# Nanobody substitutions against a TfoX domain

The target is a bacterial protein containing a TfoX N-terminal domain.

Target sequence: MAYSEDIATHIRQALAHLPDVEEKKMFGGLAFMVNNKMCMTANANRMMCRIDPALHEEALQREGCTTVVMKGREYRGYVYIHADSLKTPADFDYWVSLAVDFNEKIKDA

Starting nanobody: QVQLQESGGGLVQAGGSLRLSCAASGRTISDYDMGWFRQAPGTEREFVAAIEASDGAKYYADSVKGRFTISIDKAKNTVYLQMNSLKPEDTAVYYCAARDAEDLDNFKEYWGQGTQVTVSS

Structure prediction before any mutation:
């Protein structure tokens, strides 16, 4: 299995109250699409969150949080949170709230 | 748009090895998450292995972990699947796939035509 079932289960539970959630398998992970936009992913040893880019530097101050880098570029508003920093539901709640809040902001964009 | 061409399939005895190749054209493979999937008759296509564009992290299905290795040769714009200790259950059409790493909202995937692997007992 290409992703952590523990992470995926927590995300699924956290998003269960939302009406427009779709899960899509992707290379190396499971993407949670909300309002047809990628919101969060479960990976093998980390979670990705799409958050308000204005909060990016603040988010990096939390343990286990790093910037998503692709093709040598840093992507503001996209962060990985290492599984070691996701031990309890409260650990997830912080990140879920940021991701859901941003998704709501951009859902009609 | 990337175009993918698999090769290296064939007939092999159980316990044997094969290396599959997926040559990419049109775009450099370093722009993509690259993966291998397989499909046996009467089944859904299943994930085998992937390598992420972002940091080169590699992922494997539990059924192939320790036996299969995904790798990339950037100079040849080619992704490989080294398959060791093959079992009859590995018999399938193997597909190379690419997902644009920058298109995080659309998950557009590009697929090769597939190459047959047959493992005899």
């Amino acid at each position: 299995m290409a992703y952590s079932e523990d992470i995926a289960t927590h995300i699924r539970q956290a998003l269960a109250h939302l009406p427009d959630v779709e899960e899509k398998k992707m290379f190396g992970g499971l993407a949670f699409m909300v309002n047809n936009k990628m919101c969060m992913t479960a990976n093998a040893n980390r979670m990705m969150c799409r958050i308000d880019p204005a909060l990016h530097e603040e988010a990096l101050q939390r343990e286990g949080c790093t910037t998503v880098v692709m093709k040598g570029r840093e992507y503001r508003g996209y962060v990985y949170i290492h599984a070691d920093s996701l031990k309890t539901p409260a650990d997830f709640d912080y990140w879920v709230s940021l991701a859901v809040d941003f998704n709501e902001k951009i859902k009609d964009a | 748009q990337v175009q993918l061409q698999e090769s290296g399939g064939g007939l092999v005895q159980a316990g044997g090895s094969l290396r599959l190749s997926c040559a990419a054209s049109g775009r450099t493979i370093s722009d993509y998450d690259m993966g291998w999937f397989r499909q046996a008759p009467g089944t859904e296509r299943e994930f085998v292995a992937a390598i992420e564009a972002s940091d080169g992290a590699k992922y494997y299905a539990d059924s192939v972990k320790g036996r299969f290795t995904i790798s990339i040769d950037k100079a040849k714009n080619t992704v490989y699947l080294q398959m060791n200790s093959l079992k009859p259950e590995d018999t399938a059409v193997y597909y190379c796939a690419a997902r644009d790493a920058e298109d995080l909202d659309n998950f557009k995937e590009y697929w090769g035509q597939g190459t047959q692997v047959t493992v005899s007992s």

The target's site includes the strand residues K24, M26, M33, M38, R46, M48, R50 and Y78 and the loop residues F27, M70, K71, R73 and Y75. Nanobody numbering is sequential, and every substitution is in the nanobody. All structures and binding effects here, however believable, are computed rather than measured. Each round modifies the working design, the best so far, and only improvements are kept.

## Round 1

Problem: S54 in CDR2 rests against target M70. What does S54T do?

Solution: Predicted binding is essentially unchanged. Threonine touches target V69 instead, probably trading one small contact for another.

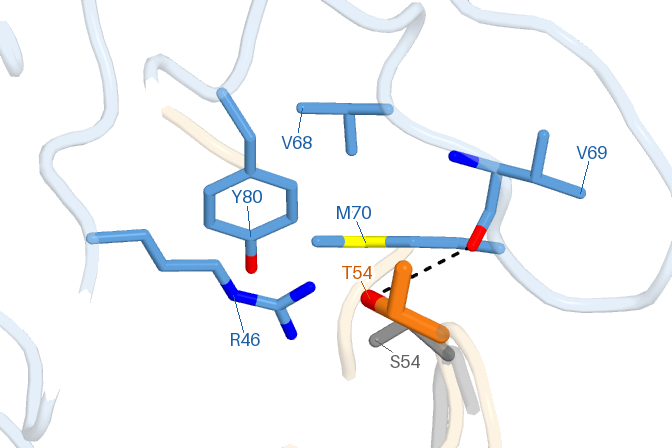
S54T near target V69 and M70, with the old side chain gray, the new one orange and target residues blue. In every panel, a dashed line is a polar contact in that particular model; the text follows the consensus of the predictions, so the two can differ.

## Round 2

Problem: D105 in CDR3 forms a salt bridge with target R50. How does D105W fare?

Solution: The calculation disfavors it and finds no reliable binding arrangement. Tryptophan cannot pair its charge with arginine and may be too bulky here.

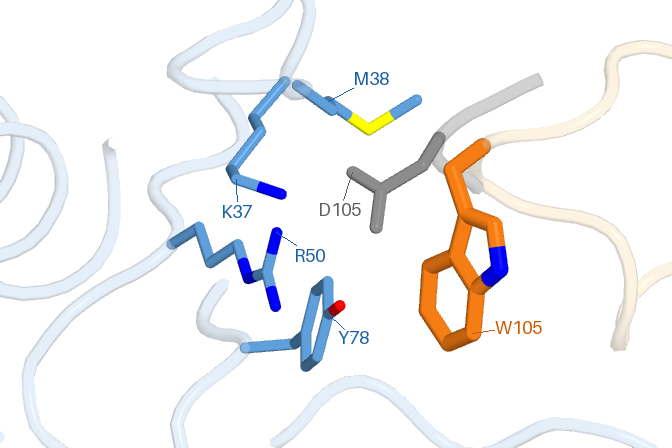
D105W near target K37, M38 and R50.

## Round 3

Problem: G35 in CDR1 grazes target F27. What follows from G35E?

Solution: Predicted binding is reduced, and the complex becomes uncertain. Glycine may leave room for the target's ring that a charged side chain would crowd.

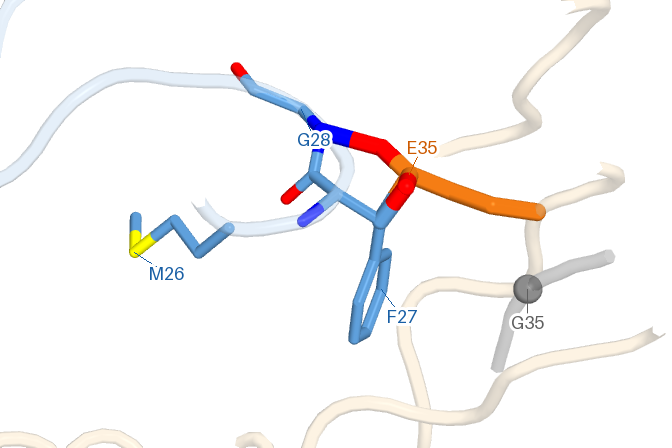
G35E near target M26, F27 and G28.

## Round 4

Problem: D55 in CDR2 makes a salt bridge with target R46. What is the effect of D55I?

Solution: Predicted binding stays about level. Isoleucine makes no lasting contact, while the backbone of binder N106 gains a hydrogen bond to target K24. The bridge may be dispensable because binder E52 also pairs with R46.

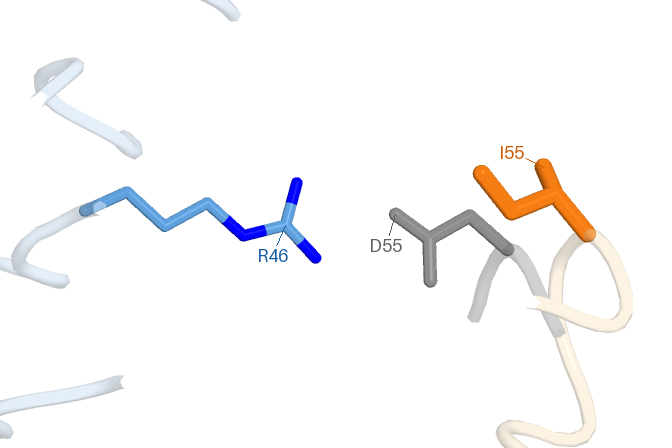
D55I near target R46.

## Round 5

Problem: L104 in CDR3 lies against target M70 and Y78. How does L104F compare?

Solution: It is predicted to boost binding and joins the working design. Phenylalanine also reaches target M38, M48 and Y75, a patch whose methionines and aromatic rings plausibly suit a nonpolar side chain. Binder D105 gains contact with target K37, while binder F107 loses target M38.

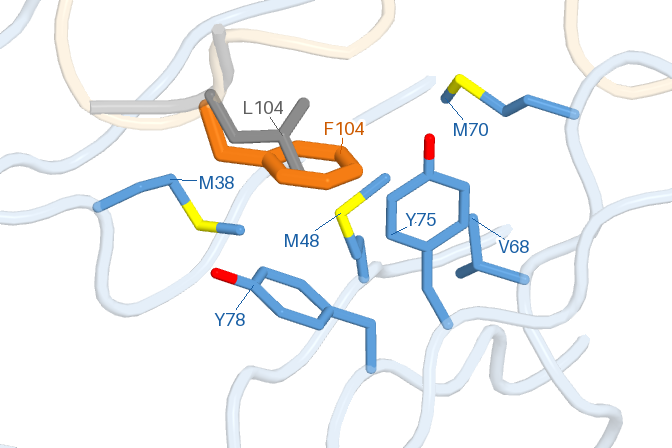
L104F among target M38, M48, M70, Y75 and Y78.

## Round 6

Problem: F107 in CDR3 covers target K24, M26, A31 and M33. What does F107W do?

Solution: Predicted binding hardly moves, so F107 stays. Tryptophan keeps only M26. Binder D100 gains a salt bridge with target K71 and binder E102 loses its packing against target Y75, so gains and losses may cancel.

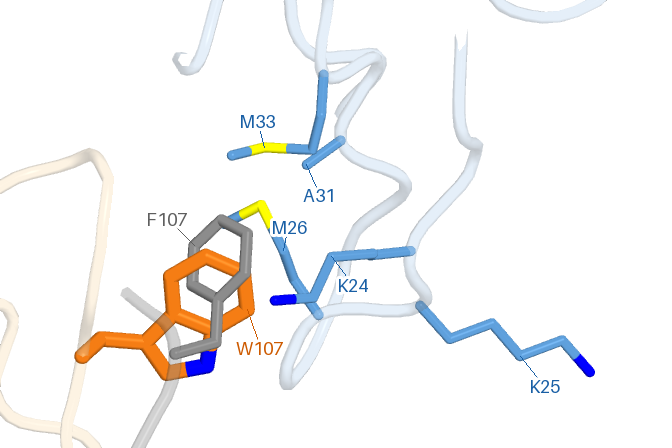
F107W near target K24, M26, A31 and M33.

## Round 7

Problem: R99 in CDR3 touches target F27. What happens with the charge reversal R99E?

Solution: Predicted binding is improved, and E99 is carried forward. Glutamate lies against target M26 and F27 and hydrogen-bonds to the F27 backbone. That bond may explain the gain, as may removing a positive charge near target K25.

Elsewhere, binder Y59, F107 and E109 gain contact with target A2, M38 and F27, respectively. Binder A101 loses its packing on target M70, and binder E102 loses its interactions with target Y75.

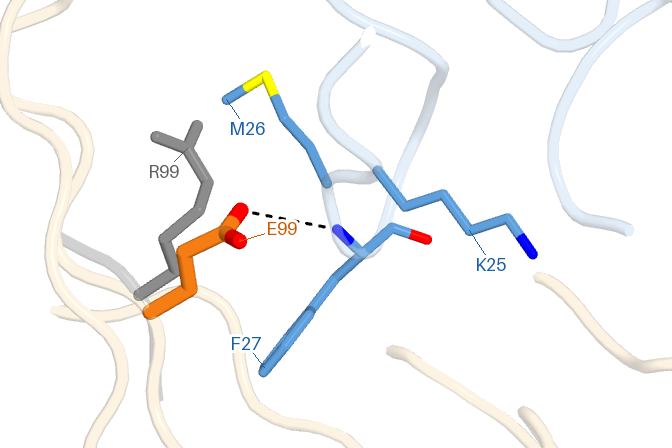
R99E near target K25, M26 and F27.

## Round 8

Problem: D33 in CDR1 touches target F27, E99 holds target M26 and F27, and F104 contacts target M38, M70, Y75 and Y78. How does D33T + E99S + F104N fare?

Solution: Predicted binding is sharply reduced, with no dependable model of the complex. Polar asparagine probably suits the hydrophobic patch poorly, and serine may be too short to reach the F27 backbone, but the blame cannot be assigned to one substitution.

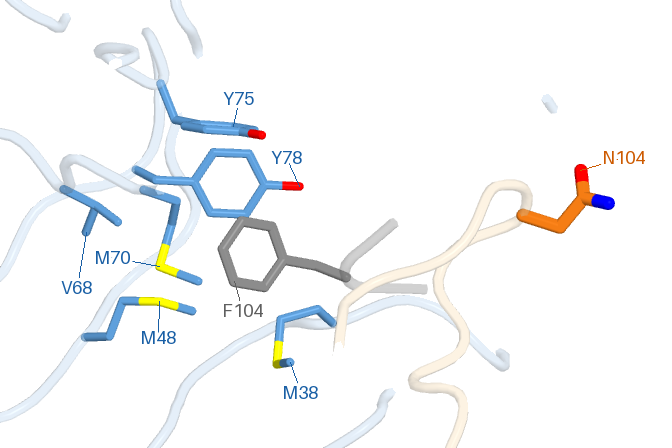
F104N, laid onto the earlier design's pose, among target M38, M48, M70, Y75 and Y78.

## Round 9

Problem: With E99 present, F107 contacts target K24, M26 and M38. What does F107W do in this setting?

Solution: The calculation favors it, and W107 enters the working design. Tryptophan keeps those contacts and adds target A31 and M33, apparently covering more nonpolar surface. Only position 99 differs from round 6, suggesting that the larger ring's value depends on the rest of the loop.

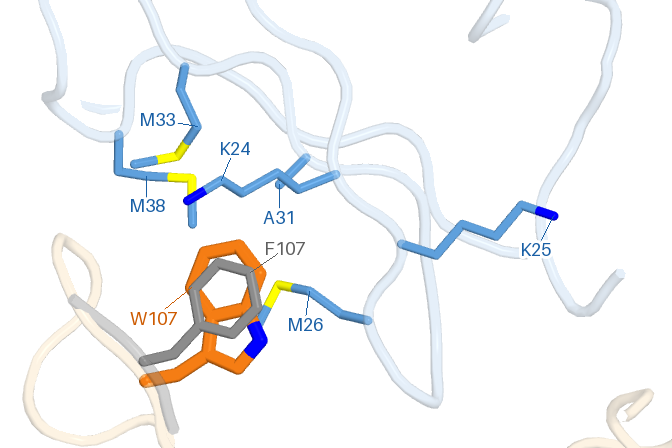
F107W among target K24, M26, A31, M33 and M38.

## Round 10

Problem: Y59 in CDR2 leans on target A44. What follows from Y59V?

Solution: Predicted binding is much the same. Valine touches target A2 and A44, so the ring seems unnecessary. Binder S54 gains a hydrogen bond to the backbone of target V69, while framework F47 loses target M1.

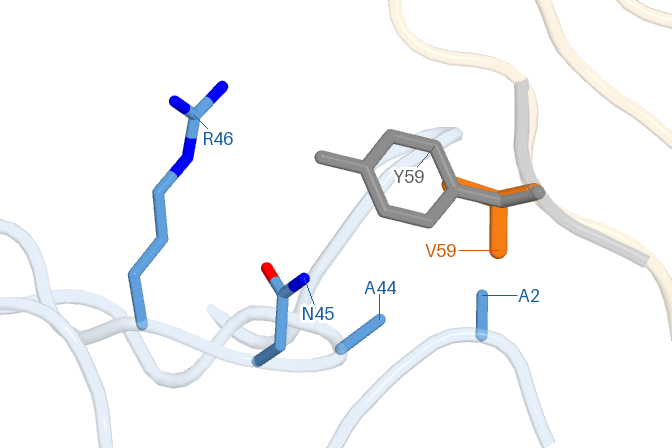
Y59V near target A2 and A44.

## Round 11

Problem: D105 now touches target K37, hydrogen-bonds to the backbone of target M38 and pairs with target R50. What does D105P do?

Solution: It is predicted to diminish binding greatly, and the nanobody's placement becomes unreliable. Proline lacks the carboxylate and restricts the backbone, either of which could undo these interactions.

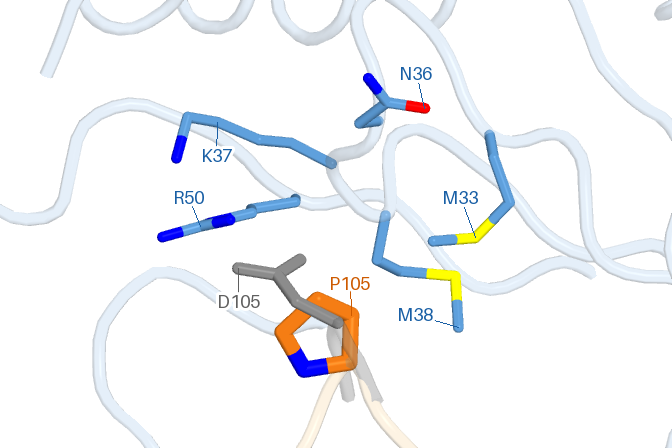
D105P, laid onto the earlier design's pose, near target K37, M38 and R50.

## Round 12

Problem: K58 in CDR2 has no persistent contact with the target. How does K58T compare?

Solution: Predicted binding is effectively unchanged. Threonine makes no lasting contact either, consistent with a position outside the interface.

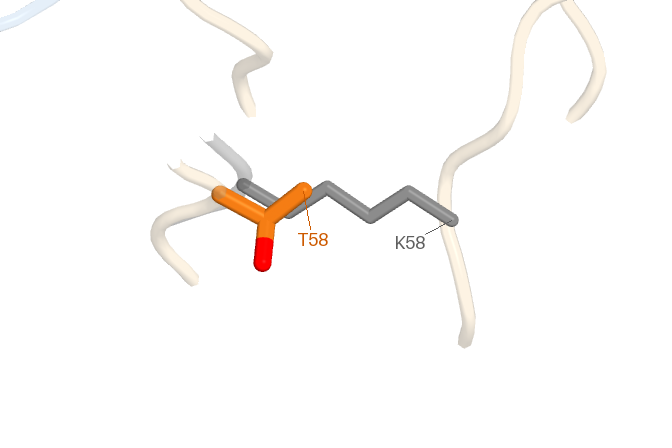
K58T, with no target residue close enough to draw.

## Round 13

Problem: D105 engages target K37, M38 and R50. What is the effect of D105E, which keeps the charge and adds a methylene group?

Solution: The calculation strongly disfavors it. Glutamate makes the same interactions, so the contacts do not explain the loss. Given that tryptophan and proline also fare poorly, the site may need aspartate's short reach as well as its charge.

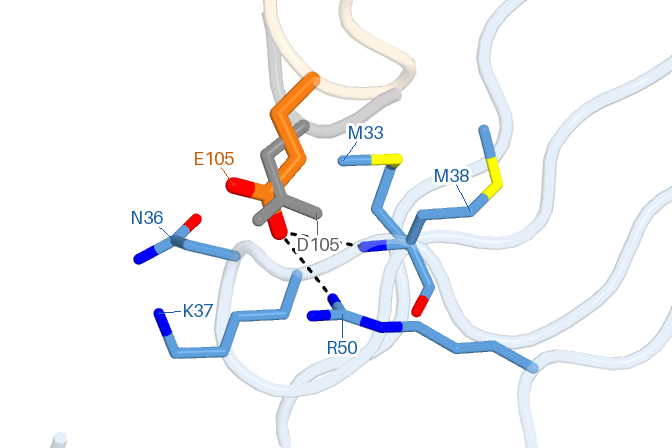
D105E near target K37, M38 and R50.

## Round 14

Problem: S54 now only brushes target R46 and V69. What happens with S54W?

Solution: Predicted binding shows no clear change. Tryptophan settles against V69. As with threonine, this suggests a tolerant position at the interface's edge.

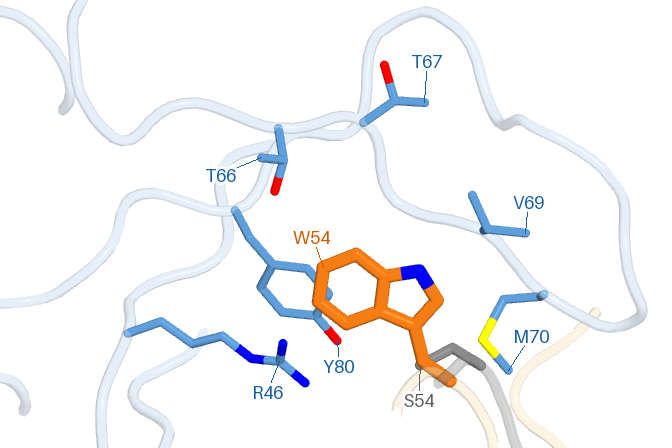
S54W near target R46, V69 and M70.

## Round 15

Problem: K58 makes no lasting contact, Y59 touches target A44, and A101 in CDR3 skims target M26 and M70. How does K58T + Y59V + A101S fare?

Solution: Predicted binding holds roughly steady, and none of these substitutions is kept. Each new residue repeats its predecessor's contacts or lack of them, which probably explains the result.

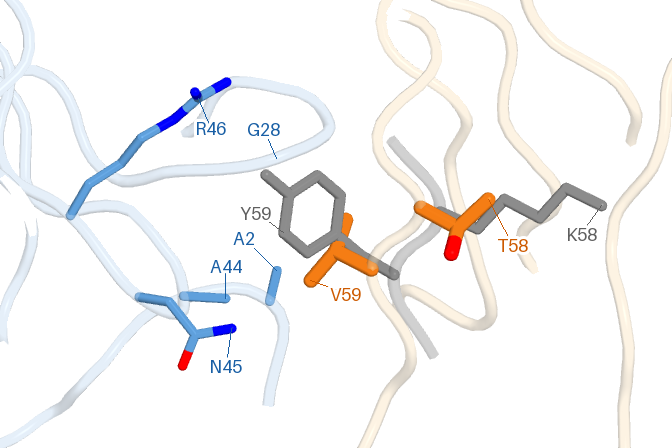
Y59V and K58T near target A2, A44 and R46.

## Round 16

Problem: K58 is still unengaged, A101 skims target M26 and M70, and F104 contacts target M38, M48, Y75 and Y78. What does K58T + A101S + F104L do?

Solution: The combination is predicted to boost binding and becomes the working design. T58 remains unengaged, S101 rests on target M70, and leucine keeps phenylalanine's partners while adding M70. The backbone of binder E102 gains a hydrogen bond to target Y75.

This reverses the substitution of round 5, so the altered loop may now seat leucine better. Round 15 hints that K58T and A101S are insufficient, but F104L is never tested alone, and the credit belongs to the combination.

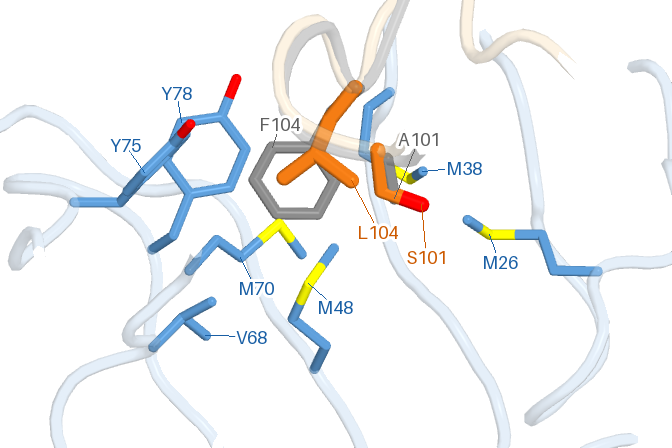
F104L and A101S near target M26, M38, M48, M70, Y75 and Y78.

## Round 17

Problem: Y59 still touches target A44. How does Y59V compare in this working design?

Solution: Predicted binding is about equal. Valine contacts target A2 instead, probably an even exchange between small nonpolar partners.

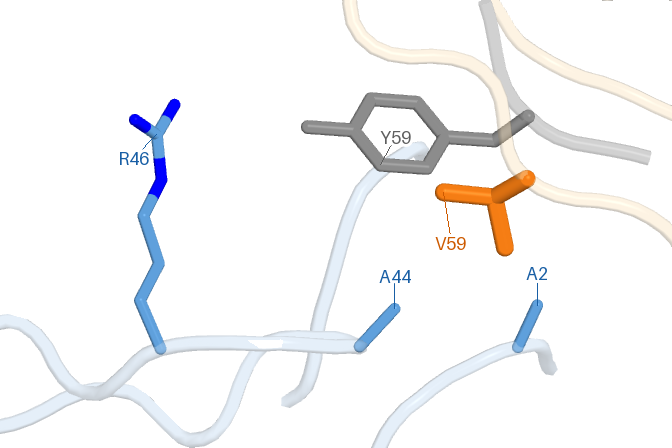
Y59V near target A2, A44 and R46.

## Round 18

Problem: E52 in CDR2 forms a salt bridge with target R46. What follows from E52W?

Solution: Predicted binding is reduced. Tryptophan lies against target F27 and G28, which apparently does not repay the lost bridge. Compared with round 4, this suggests that E52 matters more than D55.

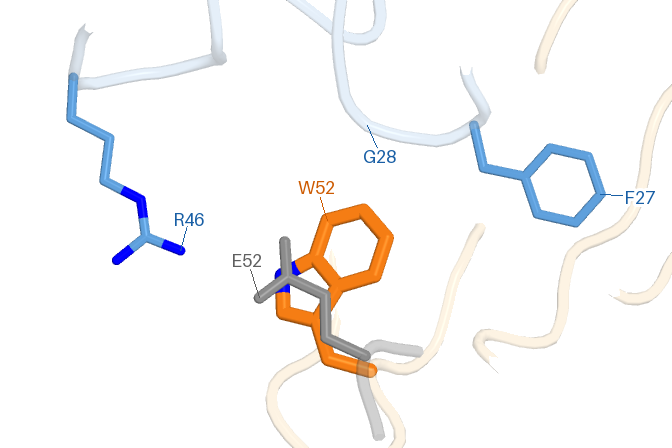
E52W near target F27, G28 and R46.

## The final design

The best design comes from round 16 and differs from the start by K58T + R99E + A101S + F107W. Its predicted binding is greatly improved, though the modelled interface is only moderately certain.

Final nanobody: QVQLQESGGGLVQAGGSLRLSCAASGRTISDYDMGWFRQAPGTEREFVAAIEASDGATYYADSVKGRFTISIDKAKNTVYLQMNSLKPEDTAVYYCAAEDSEDLDNWKEYWGQGTQVTVSS

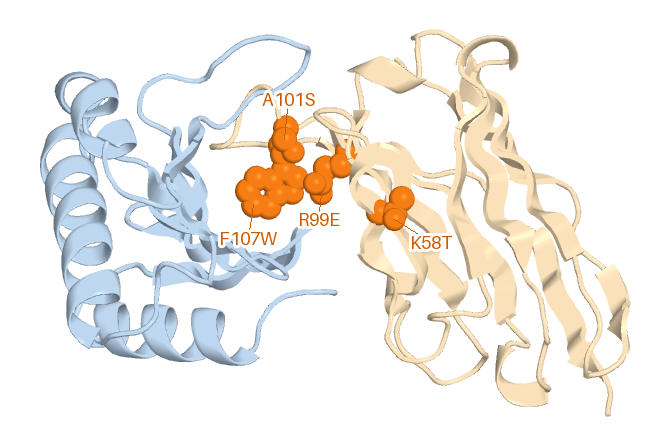
The final complex, with the target pale blue, the binder pale orange and side chains that differ from the start as orange spheres.

## What this target wants from a binder

The predictions favor an interface carried mainly by CDR3. Position 104 needs a hydrophobic side chain, leucine or phenylalanine depending on its neighbors, against target M38, M48, M70, Y75 and Y78. Position 107 favors an aromatic ring over target M26, A31 and M33, with tryptophan preferred once glutamate at 99 engages the backbone of target F27.

Acidic residues meet the target's positive charges: aspartate at 105 for R50 and glutamate at 52 for R46. Binder D100 and E102 also pair with target K71, and E102 with R73, though neither is tested by substitution.

Binder positions 54, 55, 58 and 59 tolerate the changes tried. The predictions argue against replacing D105, even with glutamate, trading E52 for a bulky ring, putting glutamate in place of G35, or combining D33T + E99S + F104N.